Edits to a nanobody directed against nitrite reductase

The target is a nitrite reductase sequence from Lampropedia cohaerens, possibly one domain of the enzyme. The site consists mainly of strands and loops, with hydrophobic side chains bordered by polar and charged ones. All structures and outcomes described here are computed, and none has been measured in an experiment.

Target sequence: MHTVAPDPGTASAGWQPICPLAEIWLNTGVCALVQGRQIAIFHLPDGRLFAIDNYDPKSCANVLSRGILGDIAGEPVVASPIYKQHYQLRTGTCMEDEAITLRTYTVEVRDGVVWINV

Starting nanobody (VHH, 125 residues): QVQLQESGGGLVQAGGSLRLSCAASGRTFSIFFMGWFRKAPGKEREFVAAILLNGGTTYYADSVKGRFAFSRDNAKNTVYLQMNSLKPEDTAVYYCVATEFKLGSSGGREYQPYWGQGTQVTVSS

In silico complex, binder last:
């Protein structure tokens, strides 16, 4: 039995409602500010959603939601707007420096609303 | 910051009604989206209902459609969830959530959710 009062953002499931899906245009990203974390959420042209940390360790800036979406060898990626390195959206791995891996988050659409698991 | 205060929970017989209230205070002018989430013992937290404050578009989980209805008081920063035809499976802690929208310093779109502390709803058979 859990005796700690749950924080709504970390309690048992950690799911957070962000916005209606229509607010995240195709081929764009937005930033969600959740529990002190900046999370970039991307809506790909084919309708898939991905979420990664917004912080780019290479540029030391919270910029990835403004990155350019693309595909490299079948993998969806975002290119950093600062130094152009590519992060795989599925895994968070920097393609140019595999020692760097961003945290990824599960994303769901529930009745037209985007939710992320933090 | 935004603070949310839920009220209106309680004990009710199956088939009865309750009205939940969520009052927002603080810097509320950028709140564009408010909703309700519920957590029952042994279950994951689930979406219940939400409203876009601009234009009034509502969203409902399939399990509550036709029984629950949003409304809001334009004179107050308060939304209401009217819960009718309540069933024992509606028993849960109900949490209010509000999301503010702003343009970031670089022009990016930024969303920040805020949560209430929850109000217990118990539906007895």
């Amino acid at each position: 039995m859990h005796t700690v009062a749950p924080d709504p953002g970390t309690a048992s499931a950690g799911w957070q409602p962000i916005c209606p899906l229509a607010e995240i245009w195709l081929n764009t990203g937005v930033c969600a500010l959740v529990q002190g974390r900046q999370i970039a959420i991307f809506h790909l042209p084919d309708g898939r959603l991905f979420a990664i940390d917004n912080y780019d360790p290479k540029s030391c800036a919270n910029v990835l939601s403004r990155g350019i979406l693309g595909d490299i060898a079948g993998e969806p990626v975002v290119a950093s707007p600062i130094y152009k390195q590519h992060y795989q959206l599925r895994t968070g791995t920097c393609m140019e420096d595999e020692a760097i891996t961003l945290r990824t988050y599960t994303v769901e659409v529930r009745d037209g609303v985007v939710w992320i698991n933090v | 910051q935004v603070q949310l205060q839920e009220s209106g929970g309680g004990l009710v017989q199956a088939g009865g009604s309750l009205r939940l209230s969520c009052a927002a205070s603080g810097r509320t002018f950028s709140i564009f989206f408010m909703g309700w989430f519920r957590k029952a013992p042994g279950k994951e937290r689930e979406f219940v209902a939400a409203i876009l404050l601009n234009g009034g578009t509502t969203y409902y989980a399939d399990s509550v459609k036709g029984r629950f209805a949003f409304s809001r008081d334009n004179a107050k920063n308060t939304v209401y969830l009217q819960m009718n035809s309540l069933k024992p499976e509606d028993t849960a802690v109900y949490y209010c959530v509000a999301t503010e929208f702003k343009l970031g310093s670089s022009g990016g779109r930024e969303y920040q959710p805020y949560w209430g502390q929850g109000t217990q709803v118990t539906v007895s058979s």

Numbering is sequential along each chain and follows no antibody scheme. At the start, CDR3 residues R109 and Y111 form backbone hydrogen bonds with the target strand carrying C31 and L33. CDR1 and CDR2 cover target P20, and framework aromatics meet target P17, D111 and W115. Every edit is in the nanobody, and each mutant is compared with the parent sequence, the most favorable design up to that point.

G108→Q is predicted to be advantageous. The CDR3 glycine only grazes target R66, whereas glutamine rests against target C31 and R66 and hydrogen-bonds to Q38, N54 and S65. Its amide can both donate and accept hydrogen bonds, which probably suits this polar patch. The mutant becomes the parent sequence.

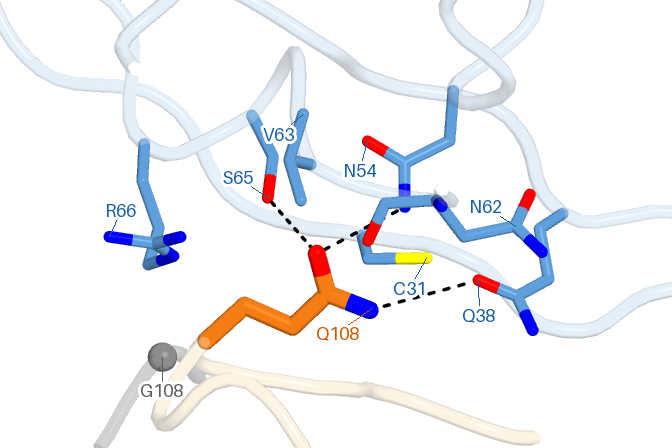
G108→Q is shown near target C31, Q38, N54, S65 and R66, with the old side chain gray, the new one orange and target residues blue. Here and below, any dashes link polar atoms that lie close in one sampled model; only those that persist from model to model count as bonds in the text.

For L52→T/S106→G, the prediction is advantageous, and both edits are kept. Contact with target P20 fades at CDR2 position 52, and CDR3 position 106 gives up a backbone hydrogen bond to target R66. Elsewhere, nanobody Y111 gains a hydrogen bond to target E23, while Q108 loses its bond to target Q38. Glycine may let the loop settle differently, but the contacts do not clearly explain the gain.

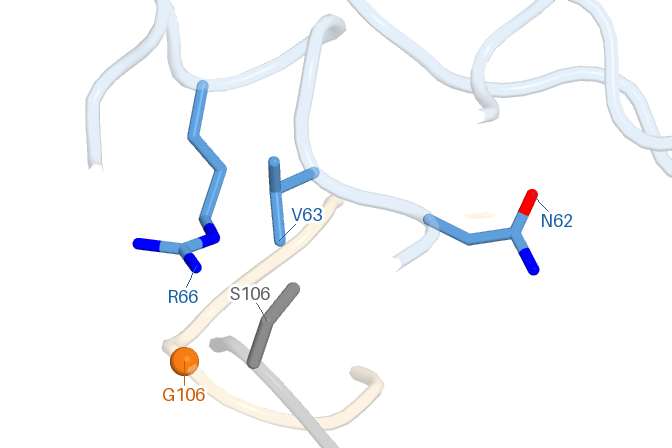
S106→G is shown with target N62, V63 and R66.

F32→E/G107→V/R109→G is predicted to be severely damaging. In CDR1, a ring lying against target P20 and E23 gives way to a negative charge beside the acidic E23. Valine adds contact with target R66, but removing the arginine eliminates a salt bridge to target E23, a hydrogen bond to its backbone and packing against V30. Repulsion and the missing arginine could both contribute. The parent sequence stands.

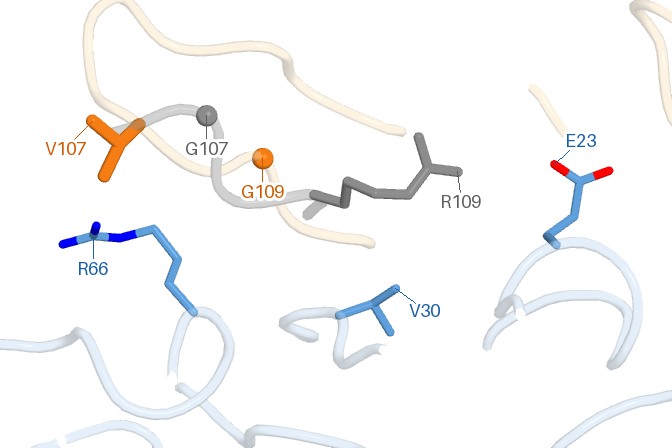
R109→G and G107→V are shown with target E23, V30 and R66.

With T99→K/G106→P, the predicted effect is highly damaging, and the mutant is discarded. The original CDR3 residues make only faint contacts, T99 with target P17 and I18 and G106 with target R66. The mutant has no reliably modelled binding arrangement. Lysine may fit poorly beside hydrophobic residues, or proline may restrict the loop, but neither effect is isolated.

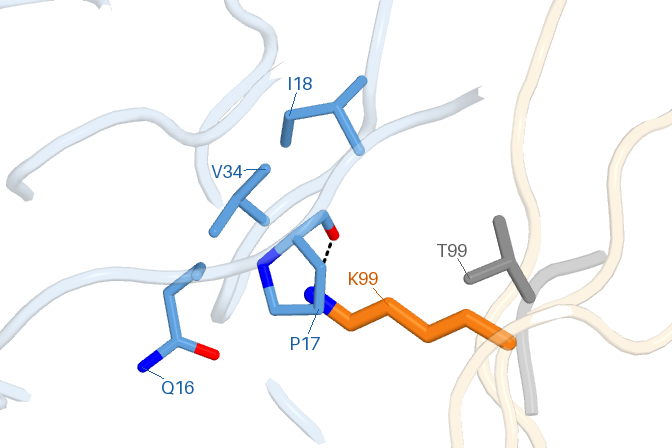
T99→K is shown with target Q16, P17, I18 and V34.

R109→S is predicted to be strongly damaging and is not retained. Serine preserves contact with target V30 and backbone pairing with C31, but loses both the salt bridge to target E23 and the bond to its backbone. Nanobody Y111 also loses its bond to E23. This single edit suggests that the reach and charged tip of arginine matter beyond strand pairing.

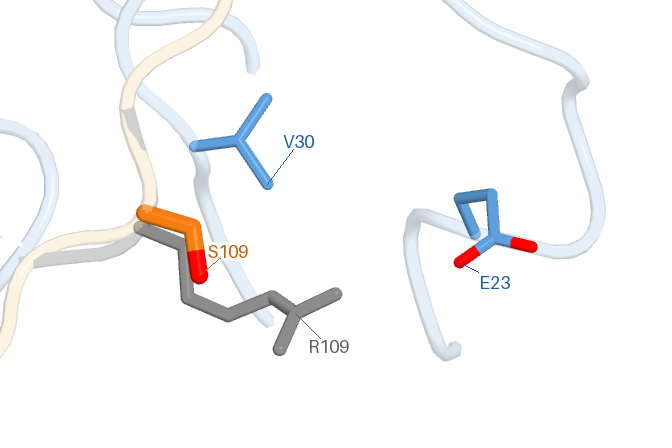
R109→S is shown with target E23 and V30.

G107→Y/Y111→V is damaging in the prediction, leaving the parent sequence unchanged. Tyrosine at 107, like glycine, scarcely reaches target R66. Valine at 111 keeps the backbone pairing and contacts with target I18 and V30, but loses C19 and the hydrogen bond to E23. The bond from nanobody W115 to target Q16 also disappears. A short, nonpolar side chain may fill position 111 incompletely.

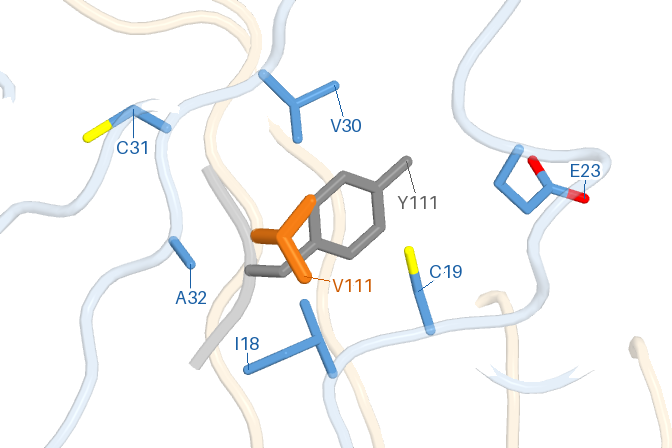
Y111→V is shown with target I18, C19, E23, V30 and C31.

F33→I/R109→L is predicted to be very damaging and is set aside. In the parent sequence, F33 of CDR1 lies against target P20 and V113, and R109 engages target E23. No dependable complex is modelled for the mutant. Leucine cannot supply the polar interactions of arginine, which is consistent with the serine result, although isoleucine may share responsibility.

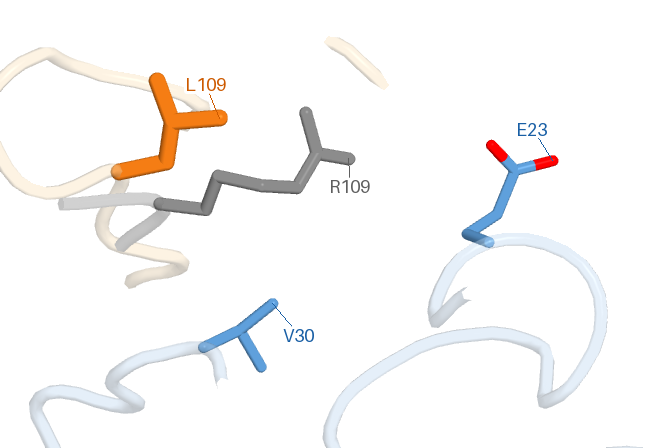
R109→L is shown with target E23 and V30.

On its own, Y111→L is predicted to be damaging, so tyrosine stays. Leucine retains contact with target I18, C19 and V30, along with backbone bonds to C31 and L33. The hydrogen bond to target E23 is lost, as is that between nanobody W115 and target Q16. Hydrophobic packing alone therefore seems insufficient where a ring with a hydroxyl can also reach the acid.

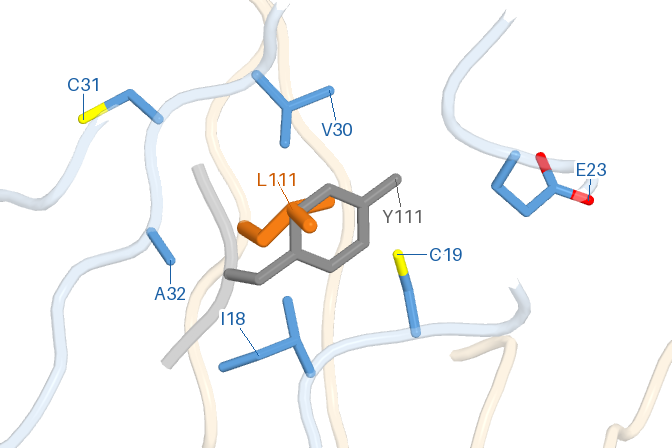
Y111→L is shown with target I18, C19, E23, V30 and C31.

The prediction for T99→S/G106→T is strongly damaging, and neither edit is kept. Both residues gain hydrogen bonds, serine to the backbone of target I18 and threonine to target R66. However, nanobody Q108 loses its interactions with target C31 and N54, and Y59 moves from target P20 to G112. The new bonds may come at the cost of a better fit elsewhere.

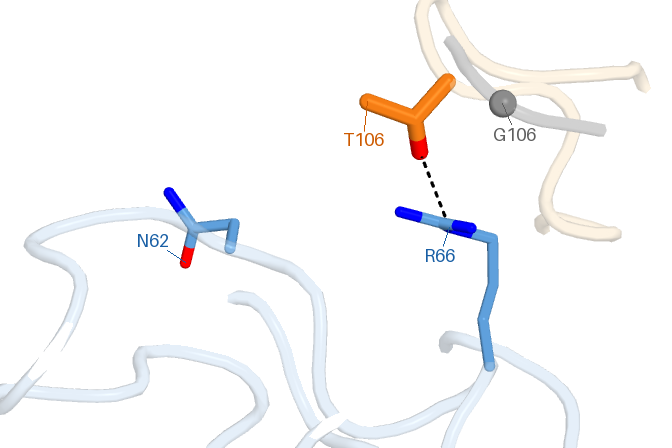
G106→T is shown with target N62 and R66.

F32→N/E110→L is predicted to be advantageous and becomes the parent sequence. Asparagine gives up the ring's packing against target P20 and only brushes E23. Leucine lightly touches target C31 and L33, where glutamate lay against L33. Nanobody Q108 trades contact with target C31 for a hydrogen bond to the N62 backbone. Removing a charge from a hydrophobic strand may help, but these sparse contacts establish neither edit as the cause.

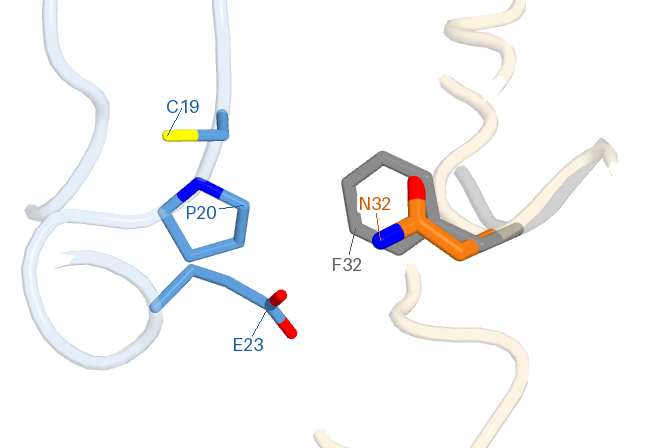
F32→N is shown with target C19, P20 and E23.

R109→Y is predicted to be severely damaging, and arginine is retained. Tyrosine keeps contact with target V30 and the backbone bond to C31, but loses packing against W25 and the hydrogen bond to the E23 backbone. Since both a small and a large replacement fare poorly, bulk alone apparently cannot replace a flexible side chain ending in several hydrogen-bond donors.

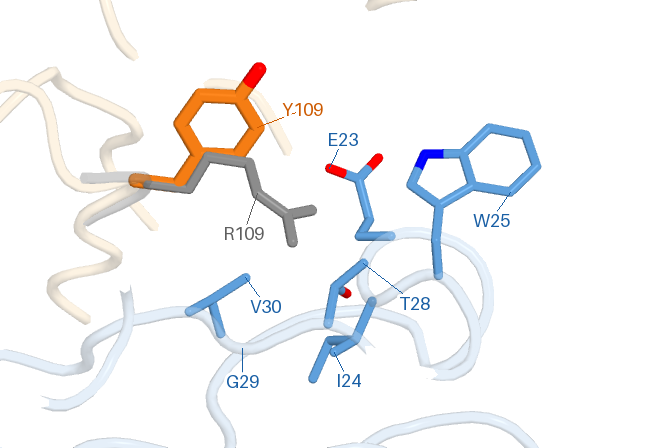
R109→Y is shown with target E23, W25, T28 and V30.

For N32→Y/Y59→V/P113→G, the predicted effect is heavily damaging, so the parent sequence remains. Tyrosine at 32 adds contact with target E23, but valine in CDR2 exchanges target P20 and G112 for D111. Glycine at the end of CDR3 loses proline's contact with target V34. Nanobody Y111 and W115 also lose their hydrogen bonds to target E23 and Q16. Reduced packing and a looser loop are both plausible causes.

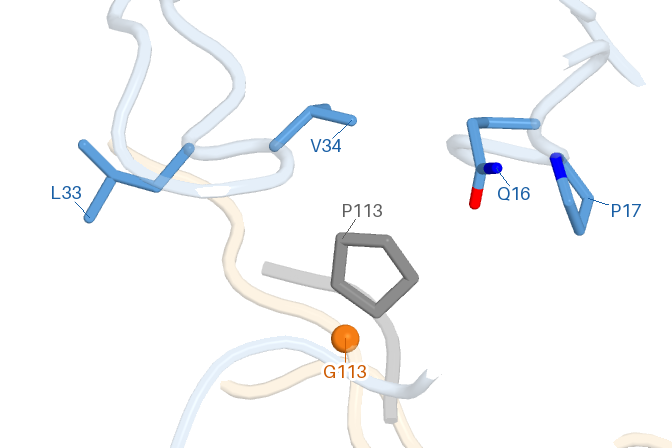
P113→G is shown with target Q16, P17, L33 and V34.

F33→L/Q108→I is predicted to be damaging and is not carried forward. Leucine only skims target P17 and V113, where phenylalanine packed against P20 and V113. Isoleucine meets target C31 but cannot reproduce glutamine's hydrogen bonds to N54, S65 and the N62 backbone. This agrees with a preference for an amide at 108, though the weaker packing at 33 may also count.

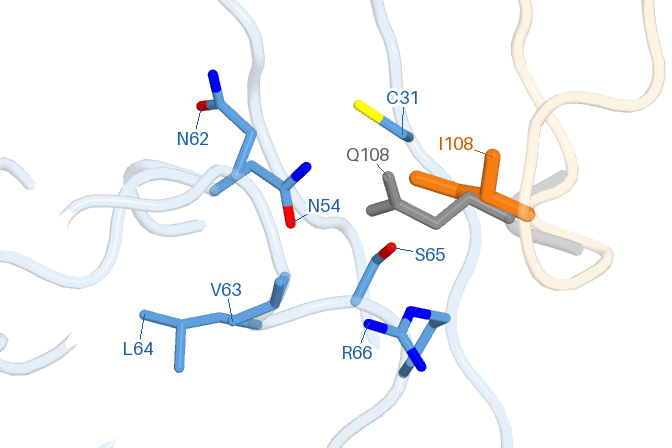
Q108→I is shown with target C31, N54, N62, S65 and R66.

Y59→M/Y111→H has a damaging predicted effect and is dropped. Methionine makes only marginal contact with target P20 and D111, in place of tyrosine's packing against P20 and G112. Histidine preserves the strand pairing and touches target C19, E23 and V30, but loses I18 and the hydrogen bond to E23. Its smaller ring may not span both, though the edit at 59 confounds this reading.

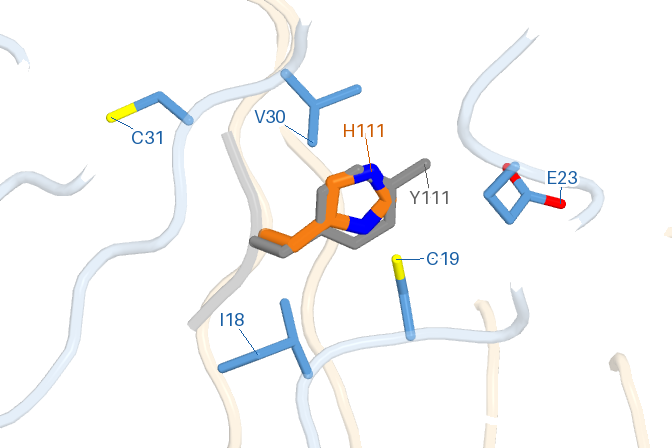
Y111→H is shown with target I18, C19, E23 and V30.

F33→M/Y59→F/G104→L is predicted to be advantageous, and all three edits are adopted. Methionine maintains contact with target P20 and V113, while phenylalanine keeps P20 and G112 and adds V113. Neither residue at CDR3 position 104 contacts the target consistently. Nanobody R45, F47 and T99 gain packing against target A11, W115 and I18, respectively. A closer hydrophobic fit is a likely explanation, but no single edit can be credited.

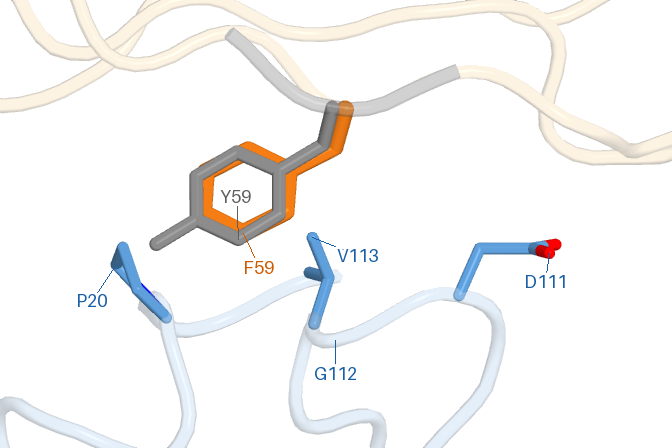
Y59→F is shown with target P20, D111, G112 and V113.

This last mutant is the best design overall, with a confidently modelled interface and a large predicted advantage over the start. It carries F32→N/F33→M/L52→T/Y59→F/G104→L/S106→G/G108→Q/E110→L. In its modelled complex, nanobody N32 hydrogen-bonds to target E23, and L110 lies against target C31, A32 and L33.

Final sequence: QVQLQESGGGLVQAGGSLRLSCAASGRTFSINMMGWFRKAPGKEREFVAAITLNGGTTFYADSVKGRFAFSRDNAKNTVYLQMNSLKPEDTAVYYCVATEFKLLSGGQRLYQPYWGQGTQVTVSS

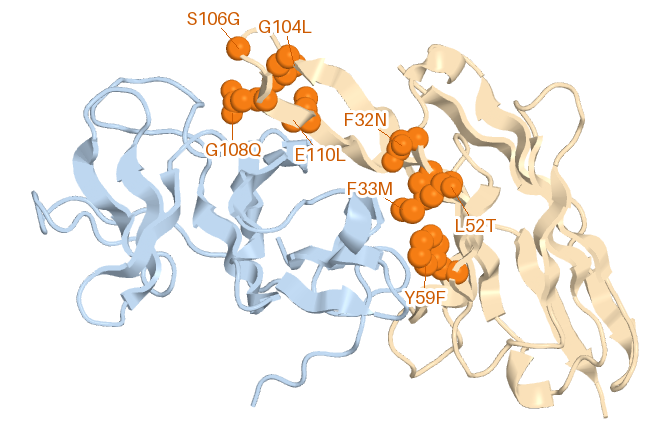
The whole final complex is shown with the target pale blue, the nanobody pale orange and side chains that differ from the start as orange spheres.

Against this target, the predictions favor a CDR3 that pairs with the C31–L33 strand and carries three particular side chains. Glutamine at 108 bonds to the polar patch of target N54, N62 and S65. Arginine at 109 lies across target W25 and V30 and bonds to the E23 backbone. Tyrosine at 111 covers target I18, C19 and V30 while reaching E23. With less certainty, because the edits come in groups, the predictions also favor methionine at 33 and phenylalanine at 59 over target P20 and V113, a neutral polar residue at 32, glycine at 106, leucine at 110, and keeping T99 and P113. They argue against replacing nanobody R109 or Y111, even when backbone pairing survives, and more tentatively against a nonpolar residue at 108 or an acid beside target E23.